# Minibinder design against a CENP-V/GFA domain protein

The binder covers a patch of β-strands and neighbouring loops on a CENP-V/GFA domain-containing protein from a Gammaproteobacteria bacterium. The surface mixes hydrophobic side chains with polar and charged ones.

Target sequence: MKKGRQRLAVFELPATGGCRCGRFRFSFDSKPFVAYTCHCRECRKLTGSAFLTCMHIPAESLTLLKGDPACDLRQTDSGNSLITYFCNRCGGNMYAKNSARPFVVTLHVGSLDKPEKVEVNAHIWLKQKLSWVEIPDGHRRFDESGDWLEDYKDDPSKYGE

Starting binder, 84 residues: MLKKRDLTPPQALGVIEMKALDYIAKNQGRVSDEEVVARLREIARRVLAGSPRAAARPEEVERGLREVERELLPVLREVRRRRQ

Modelled complex:
Amino acid sequence: MKKGRQRLAVFELPATGGCRCGRFRFSFDSKPFVAYTCHCRECRKLTGSAFLTCMHIPAESLTLLKGDPACDLRQTDSGNSLITYFCNRCGGNMYAKNSARPFVVTLHVGSLDKPEKVEVNAHIWLKQKLSWVEIPDGHRRFDESGDWLEDYKDDPSKYGE
Amino acid sequence: MLKKRDLTPPQALGVIEMKALDYIAKNQGRVSDEEVVARLREIARRVLAGSPRAAARPEEVERGLREVERELLPVLREVRRRRQ
């Protein structure tokens, strides 16, 4: 049994995902450089769940293989734009882009074909977390957005292998 | 505050797309297809002025801008539809 060990997933690349009904499919050709859960109210309303599980990859590494997802575009509180992509047939919510992070796409880990390959070790917006959700010992905890998310938002040269 | 970088063509196209989405969102879709296309071209000129690597590949960038345009118009139509 491994205790306290965390690492980001290593996928066989290219990896794939899609919506629940199969109408929309995508691939990606980069390992994630961050993976986390977000407990904010907006993410709970988006999913109907206690939190959203996210991972970030370079935006250019995502390819849509089948279908055109529907989208929802809104302004964030910071004045940036968030566009989320979902299937309007089955409701599957798959990924998002945020103008604050133009080089990044956020994959919703539940839409991956092999979500078990993602190791999550950070949790954000915990000040809005539902009380029954427990965060594993040794994981990184942030009451609001995590500082390390800023490392990648405006510098594409920081995307490593 | 975002730092400017010398961007590759795909990186520049991504920035251009996101800034065009900002324009659509700020106007709540109360802009015409033609206004969005015109703004996309304005945004592209500004981003490419700071991105010599992307500016050096004009055929790749132009092809990408046409793809961005085709992808933005359905978004604009969806924003309009929800406004009603």

All structures and binding outcomes here are computed, not measured. Each trial mutates the template, meaning the best binder so far, and is compared with it.

## Trial 1: L7Y and E17D

With L7Y and E17D, the binder is predicted to fall far behind the template. Binder Leu7, in the N-terminal loop, rests on target Phe103, while Glu17, in helix 1, forms a salt bridge with target Lys97. The variant has no reliable placement. Aspartate may be too short for the bridge, or tyrosine too bulky for the loop.

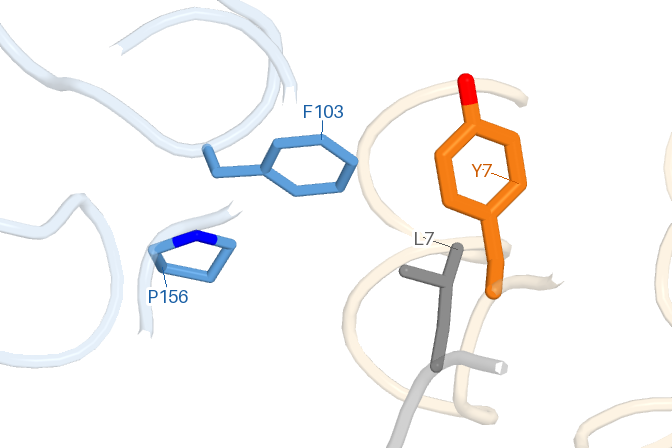
L7Y near target Phe103 and Pro156, with the old side chain gray, the new one orange and target residues blue. Throughout, dashed lines are the polar contacts of just the one model drawn; some don't hold up in repeat predictions, and the text doesn't count them.

## Trial 2: M1N and V75F

I'd call M1N with V75F a heavy loss for predicted binding. Binder Met1 only grazes target Asp154, whereas Val75, in helix 4, sits against target Cys71, Leu73 and Ile83. No dependable complex emerges. An aromatic ring could overcrowd this hydrophobic patch, though its effect is not isolated.

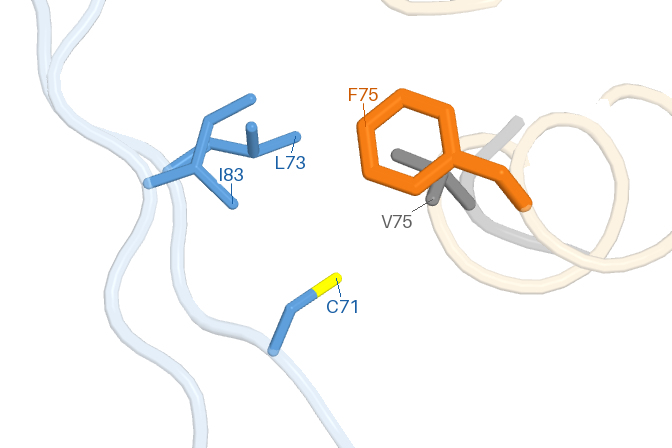
V75F beside target Cys71, Leu73 and Ile83.

## Trial 3: K3R and E17R

K3R and E17R give a binder expected to be far looser than the template, with no clear docking position. Binder Lys3 only brushes target Asp154, and arginine keeps its charge. E17R, however, puts a positive charge where the binder pairs with target Lys97, making repulsion a plausible cause.

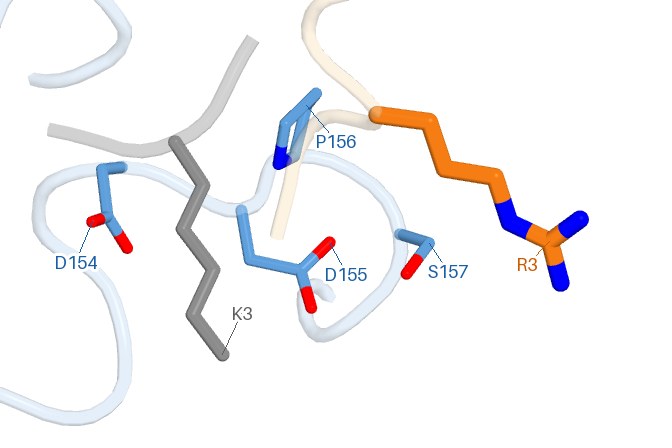
K3R, overlaid on the template's pose, near target Asp154, Asp155 and Pro156.

## Trial 4: L2I and A25Y

After L2I and A25Y, the modelled interface is much less stable. In the template, binder Leu2 leans on target Asp154, and Ala25, in helix 1, lies against target Leu73. The variant's placement is uncertain, but a tyrosine ring in the space of a methyl group seems likelier to disrupt it than exchanging leucine for its isomer.

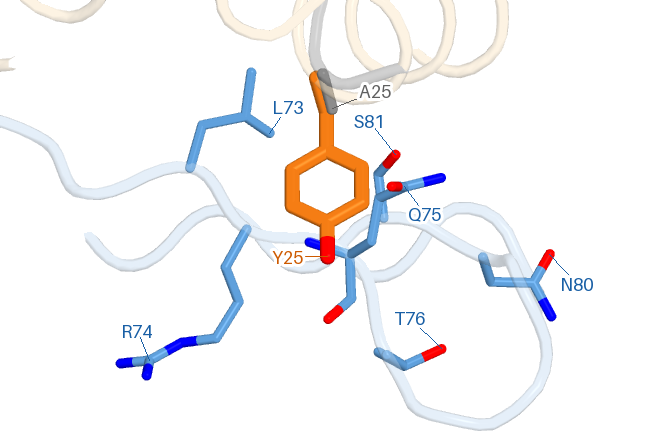
A25Y, overlaid on the template's pose, near target Leu73, Gln75 and Ser81.

## Trial 5: T8R and E78Q

Predicted binding with T8R and E78Q is better than the template's. Binder Thr8 has no lasting contact, but Arg8 reaches from the loop to form a salt bridge with target Glu60, which binder Pro10 now also touches. In helix 4, Glu78 hardly meets target Cys71, whereas Gln78 lies against it and hydrogen-bonds to its backbone. An amide can donate a hydrogen bond where a carboxylate cannot. Either mutation may explain the gain, and both enter the template.

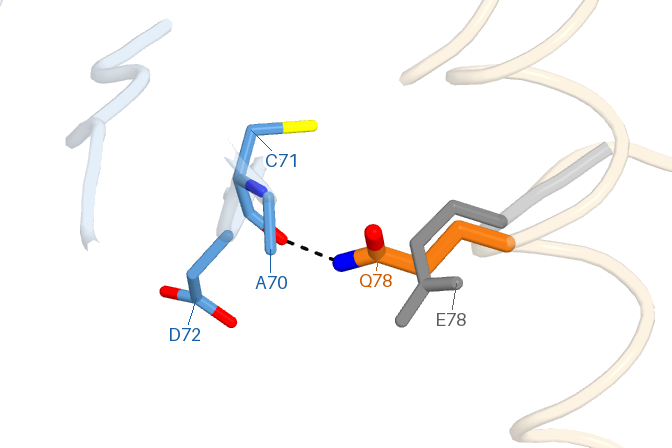
E78Q beside target Ala70, Cys71 and Asp72.

## Trial 6: L7W and A25I

With L7W and A25I, the binder is expected to bind much worse and finds no convincing pose. Both mutations enlarge binder residues already in contact: Leu7 with target Phe103, and Ala25 with target Leu73. These sites may lack room for more bulk.

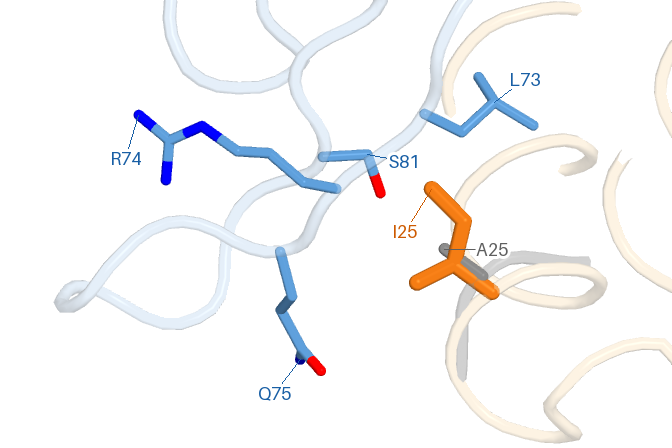
A25I near target Leu73, Gln75 and Ser81.

## Trial 7: K3L and E17D

Carrying K3L and E17D, the binder trails the template badly in the prediction and cannot be placed reliably. Binder Lys3 has only a glancing contact with target Asp154 to lose. E17D recurs from trial 1 with a different partner, suggesting that the bridge to target Lys97 needs glutamate's length as well as its charge.

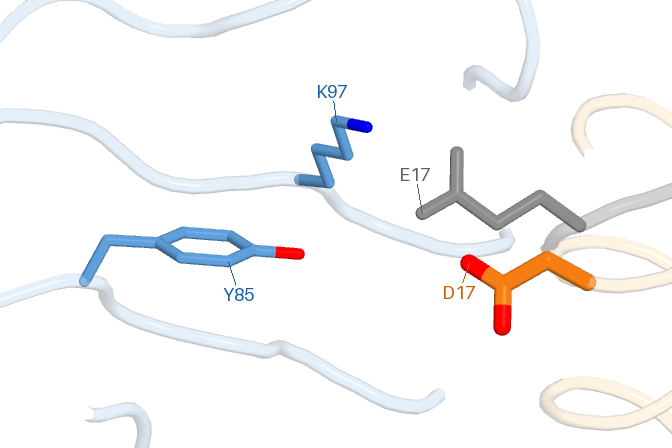
E17D near target Tyr85 and Lys97.

## Trial 8: D22N and I24F

I'd rate D22N with I24F a large setback for modelled binding. Binder Asp22, in helix 1, hydrogen-bonds to target Ser99 and to the side chain and backbone of target Ser81. Asn22 keeps the Ser81 bonds and adds one to the target Gly79 backbone, but loses Ser99. Binder Phe24 touches target Leu73 as Ile24 does, and binder Ala25 gains target Gln75. A carboxylate may bridge the serines better, though the added ring could also cost.

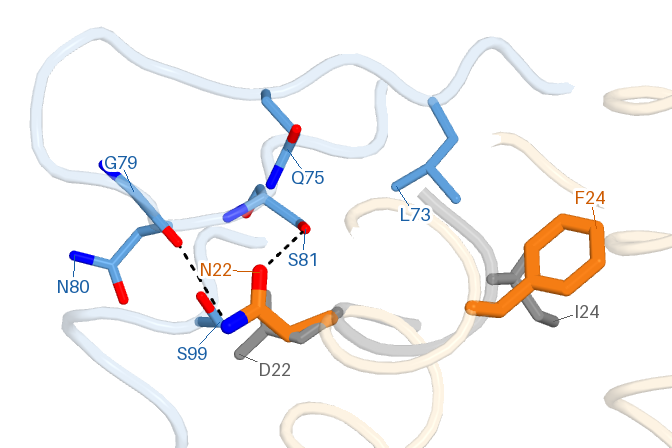
D22N and I24F near target Leu73, Gly79, Ser81 and Ser99.

## Trial 9: L21H and K26L

L21H and K26L yield a far looser binder in the model, with no settled pose. Binder Leu21, in helix 1, nestles against target Leu73 and Ile83, while Lys26 only skims target Gln75 and Gly79. A polar histidine on that hydrophobic pair is the likelier problem.

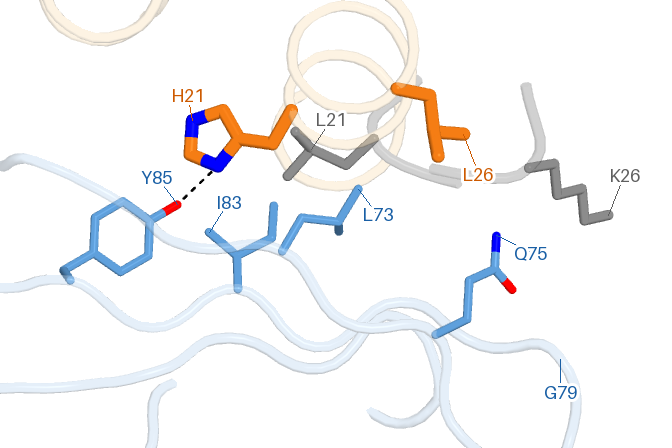
L21H and K26L near target Leu73, Gln75, Gly79 and Ile83.

## Trial 10: P10V and D22E

The interface after P10V and D22E is predicted to be far less stable. Binder Val10 keeps proline's contact with target Glu60. Glu22 bonds to target Ser99 but loses Ser81, and binder Gln78 no longer lies against target Cys71. Together with trial 8, this suggests that holding both serines takes aspartate's particular size and charge.

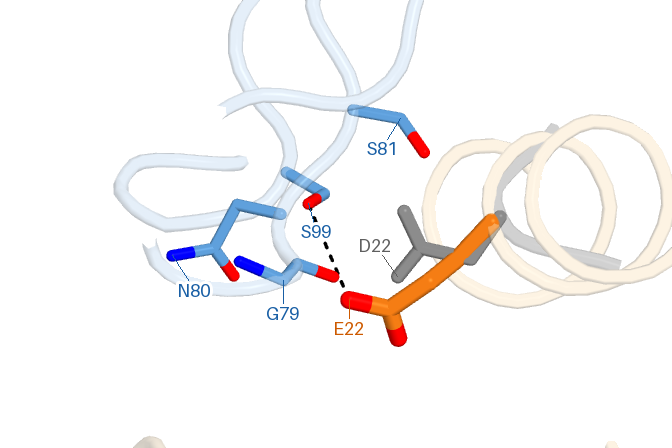
D22E near target Ser81 and Ser99.

## Trial 11: G14A and V15Y

Computed binding with G14A and V15Y improves on the template's. Binder Gly14 grazes target Pro102, and Ala14 lightly touches target Ala59 too. Binder Tyr15 covers the same target residues as Val15, Pro102 and Phe103. With contacts so similar, the cause is uncertain: alanine may steady helix 1, and tyrosine may offer the two rings a broader face. Both mutations join the template.

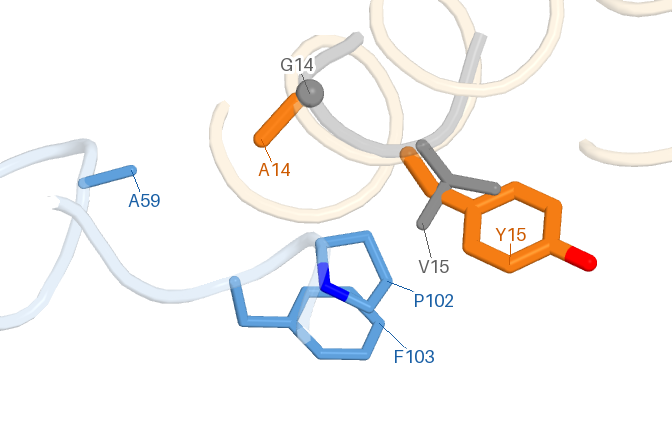
V15Y and G14A beside target Ala59, Pro102 and Phe103.

## Trial 12: L7W and R83Q

With L7W and R83Q, the binder is modelled to bind far worse. Its pose shifts, and Trp7 loses leucine's contact with target Phe103. In helix 4, Gln83 touches target Leu73 and bonds to its backbone, where Arg83 has no regular partner. Binder Tyr15 gains target Tyr159 and Glu161, but binder Pro10, Gln11 and Leu21 leave target Glu60, Pro156 and Leu73, respectively. The new contacts apparently do not make up for those displaced.

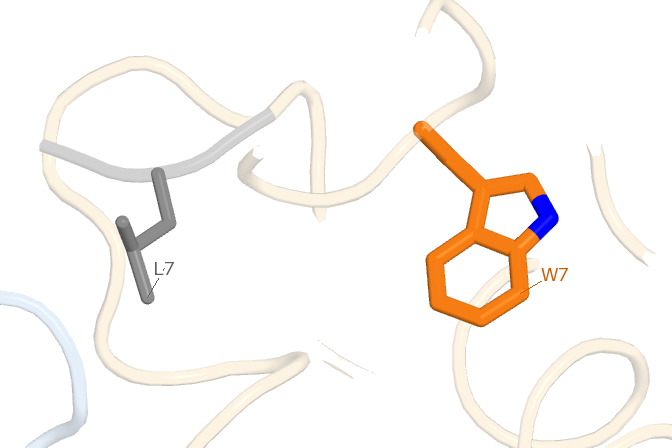
L7W, with the template overlaid on the new pose and no target residue close enough to draw.

## Trial 13: L7W and A25I

On the current template, L7W and A25I are predicted to underperform by a wide margin, as in trial 6. This time a pose emerges. Binder Trp7 keeps target Phe103, Arg8 gains a salt bridge with target Glu161, and Ile25 reaches target Ser81 and Ile83 as well as Leu73. However, binder Leu21 and Ile24 lose target Leu73, and binder Val75 loses target Ile83. Isoleucine may wedge its neighbours off the patch.

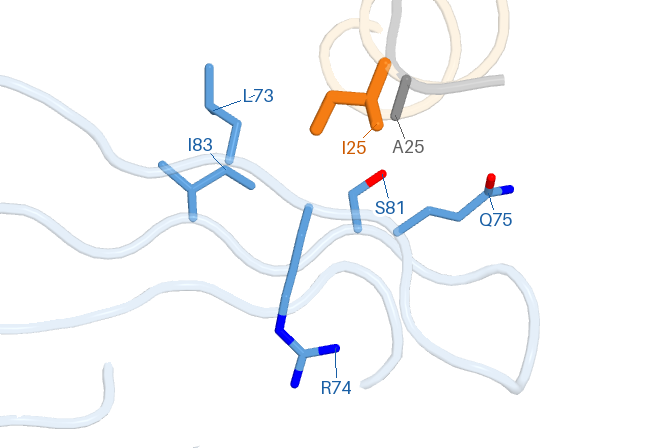
A25I beside target Leu73, Ser81 and Ile83.

## Trial 14: M18L and K26Q

I'd count M18L with K26Q as a loss for predicted binding. Binder Met18, in helix 1, stretches across target Lys97, Asn98, Ser99 and Pro102, while branched Leu18 reaches only the last two. Binder Gln26 replaces lysine's faint contact with target Gln75 by a hydrogen bond to the target Gly79 backbone. The smaller footprint may matter, but these contacts do not settle the cause.

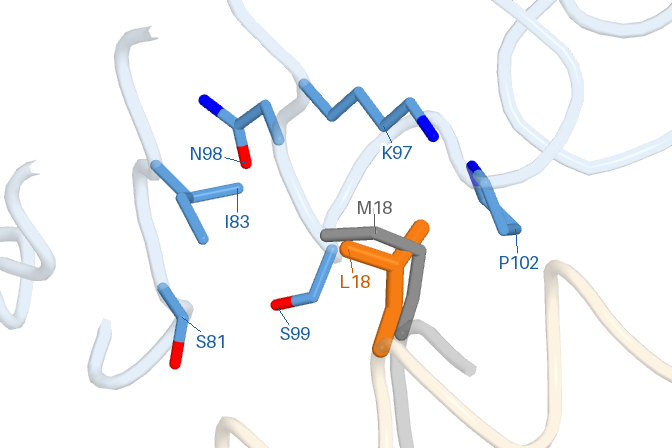
M18L near target Lys97, Asn98, Ser99 and Pro102.

## Trial 15: M18E and D22L

M18E and D22L produce a binder expected to be much looser, with no credible pose. Binder Leu22 has no side-chain group to bond with target Ser81 and Ser99, and Glu18 puts a charge where methionine lies against target Pro102. Either could undo the fit.

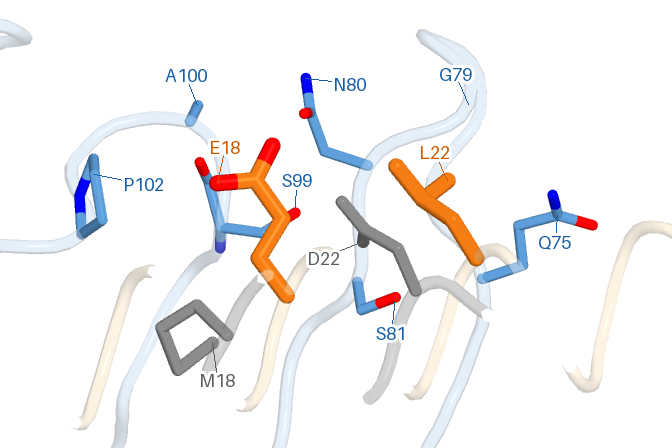
M18E and D22L, overlaid on the template's pose, near target Ser81, Ser99 and Pro102.

## Trial 16: R8K and L21R

After R8K and L21R, the computed interface is far less stable. Binder Lys8 loses arginine's salt bridge with target Glu60. Binder Arg21 still touches target Leu73 and Ile83 but brings its charge close to target Lys97, whose bridge to binder Glu17 disappears. Repulsion and the lost bridges probably outweigh a new contact between binder Ala25 and target Gln75.

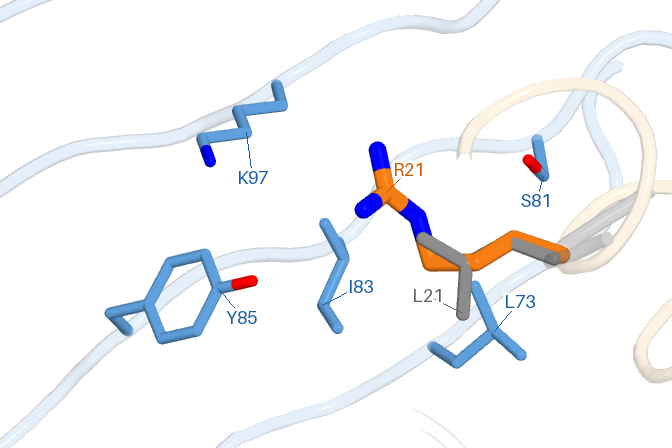
L21R near target Leu73, Ile83 and Lys97.

## Trial 17: K3I and M18S

Predicted binding with K3I and M18S is about equal to the template's, so neither is kept. Binder Ser18 retains target Ser99 and Pro102 but loses Lys97 and Asn98. Binder Ile3 touches target Phe103, where lysine has no lasting contact. Binder Arg5 also bonds to the target Asp154 backbone, and binder Ala25 meets target Gln75. These gains may compensate, or methionine's full reach may be dispensable.

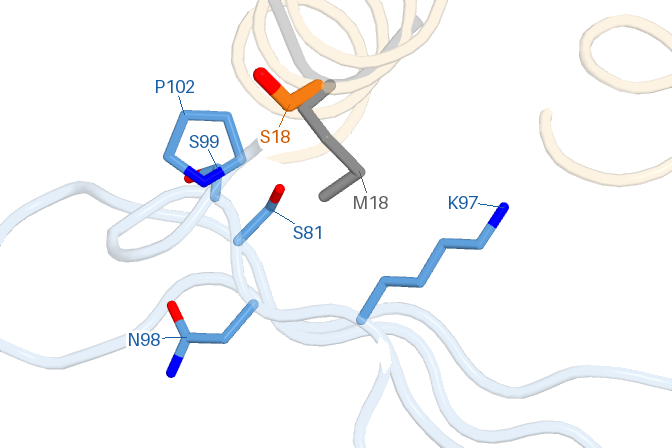
M18S near target Lys97, Ser99 and Pro102.

## Trial 18: K3Y and L21D

With K3Y and L21D, the binder is predicted to bind much worse and has no dependable placement. Binder Lys3 has no persistent contact to lose, while Asp21 would set a charge against target Leu73 and Ile83. As with histidine and arginine, polarity seems to suit this site poorly.

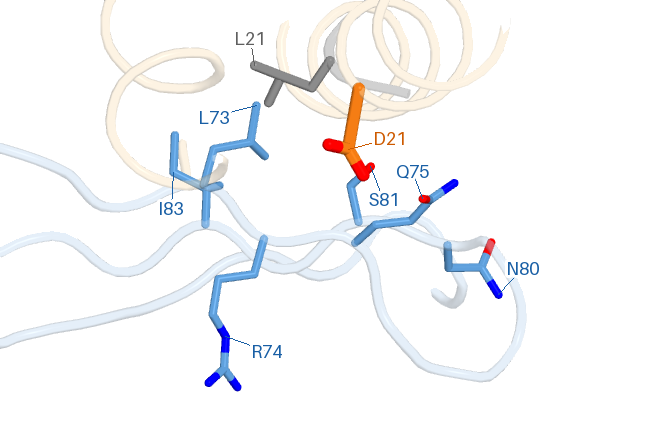
L21D, overlaid on the template's pose, near target Leu73 and Ile83.

## The best design

The best design comes from trial 11 and carries T8R, G14A, V15Y and E78Q. It is predicted to bind far better than the starting binder, with a confidently modelled interface.

Final binder: MLKKRDLRPPQALAYIEMKALDYIAKNQGRVSDEEVVARLREIARRVLAGSPRAAARPEEVERGLREVERELLPVLRQVRRRRQ

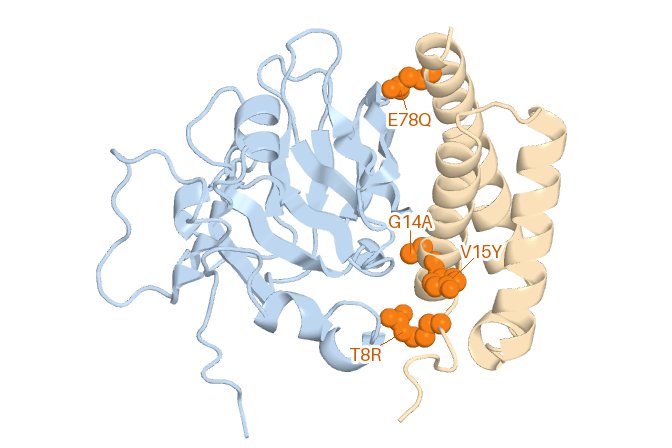
The final complex, with the target pale blue, the binder pale orange and side chains that differ from the start as orange spheres.

## What this target wants

Every mutation is tested in a pair, so single-position preferences are inferences. The predictions favor compact hydrophobic residues around target Leu73 and Ile83: binder Leu21, Ile24, Ala25, Val75 and Val79. At target Pro102 and Phe103, they favor binder Leu7, Gln11 and Met18, with Ala14 and aromatic Tyr15. Position 18 can shrink to serine, at least alongside Ile3.

Among polar contacts, they favor binder Asp22 between target Ser81 and Ser99, Glu17 facing target Lys97, and Arg8 at target Glu60 together with Gln78 at the target Cys71 backbone. Binder Arg82 and Arg53 form further, untested salt bridges with target Asp72 and Glu161.

The predictions argue against extra bulk at binder positions 7, 25 and 75, polar or charged residues at 21, positive charge near target Lys97, and even conservative replacements of binder Glu17 or Asp22.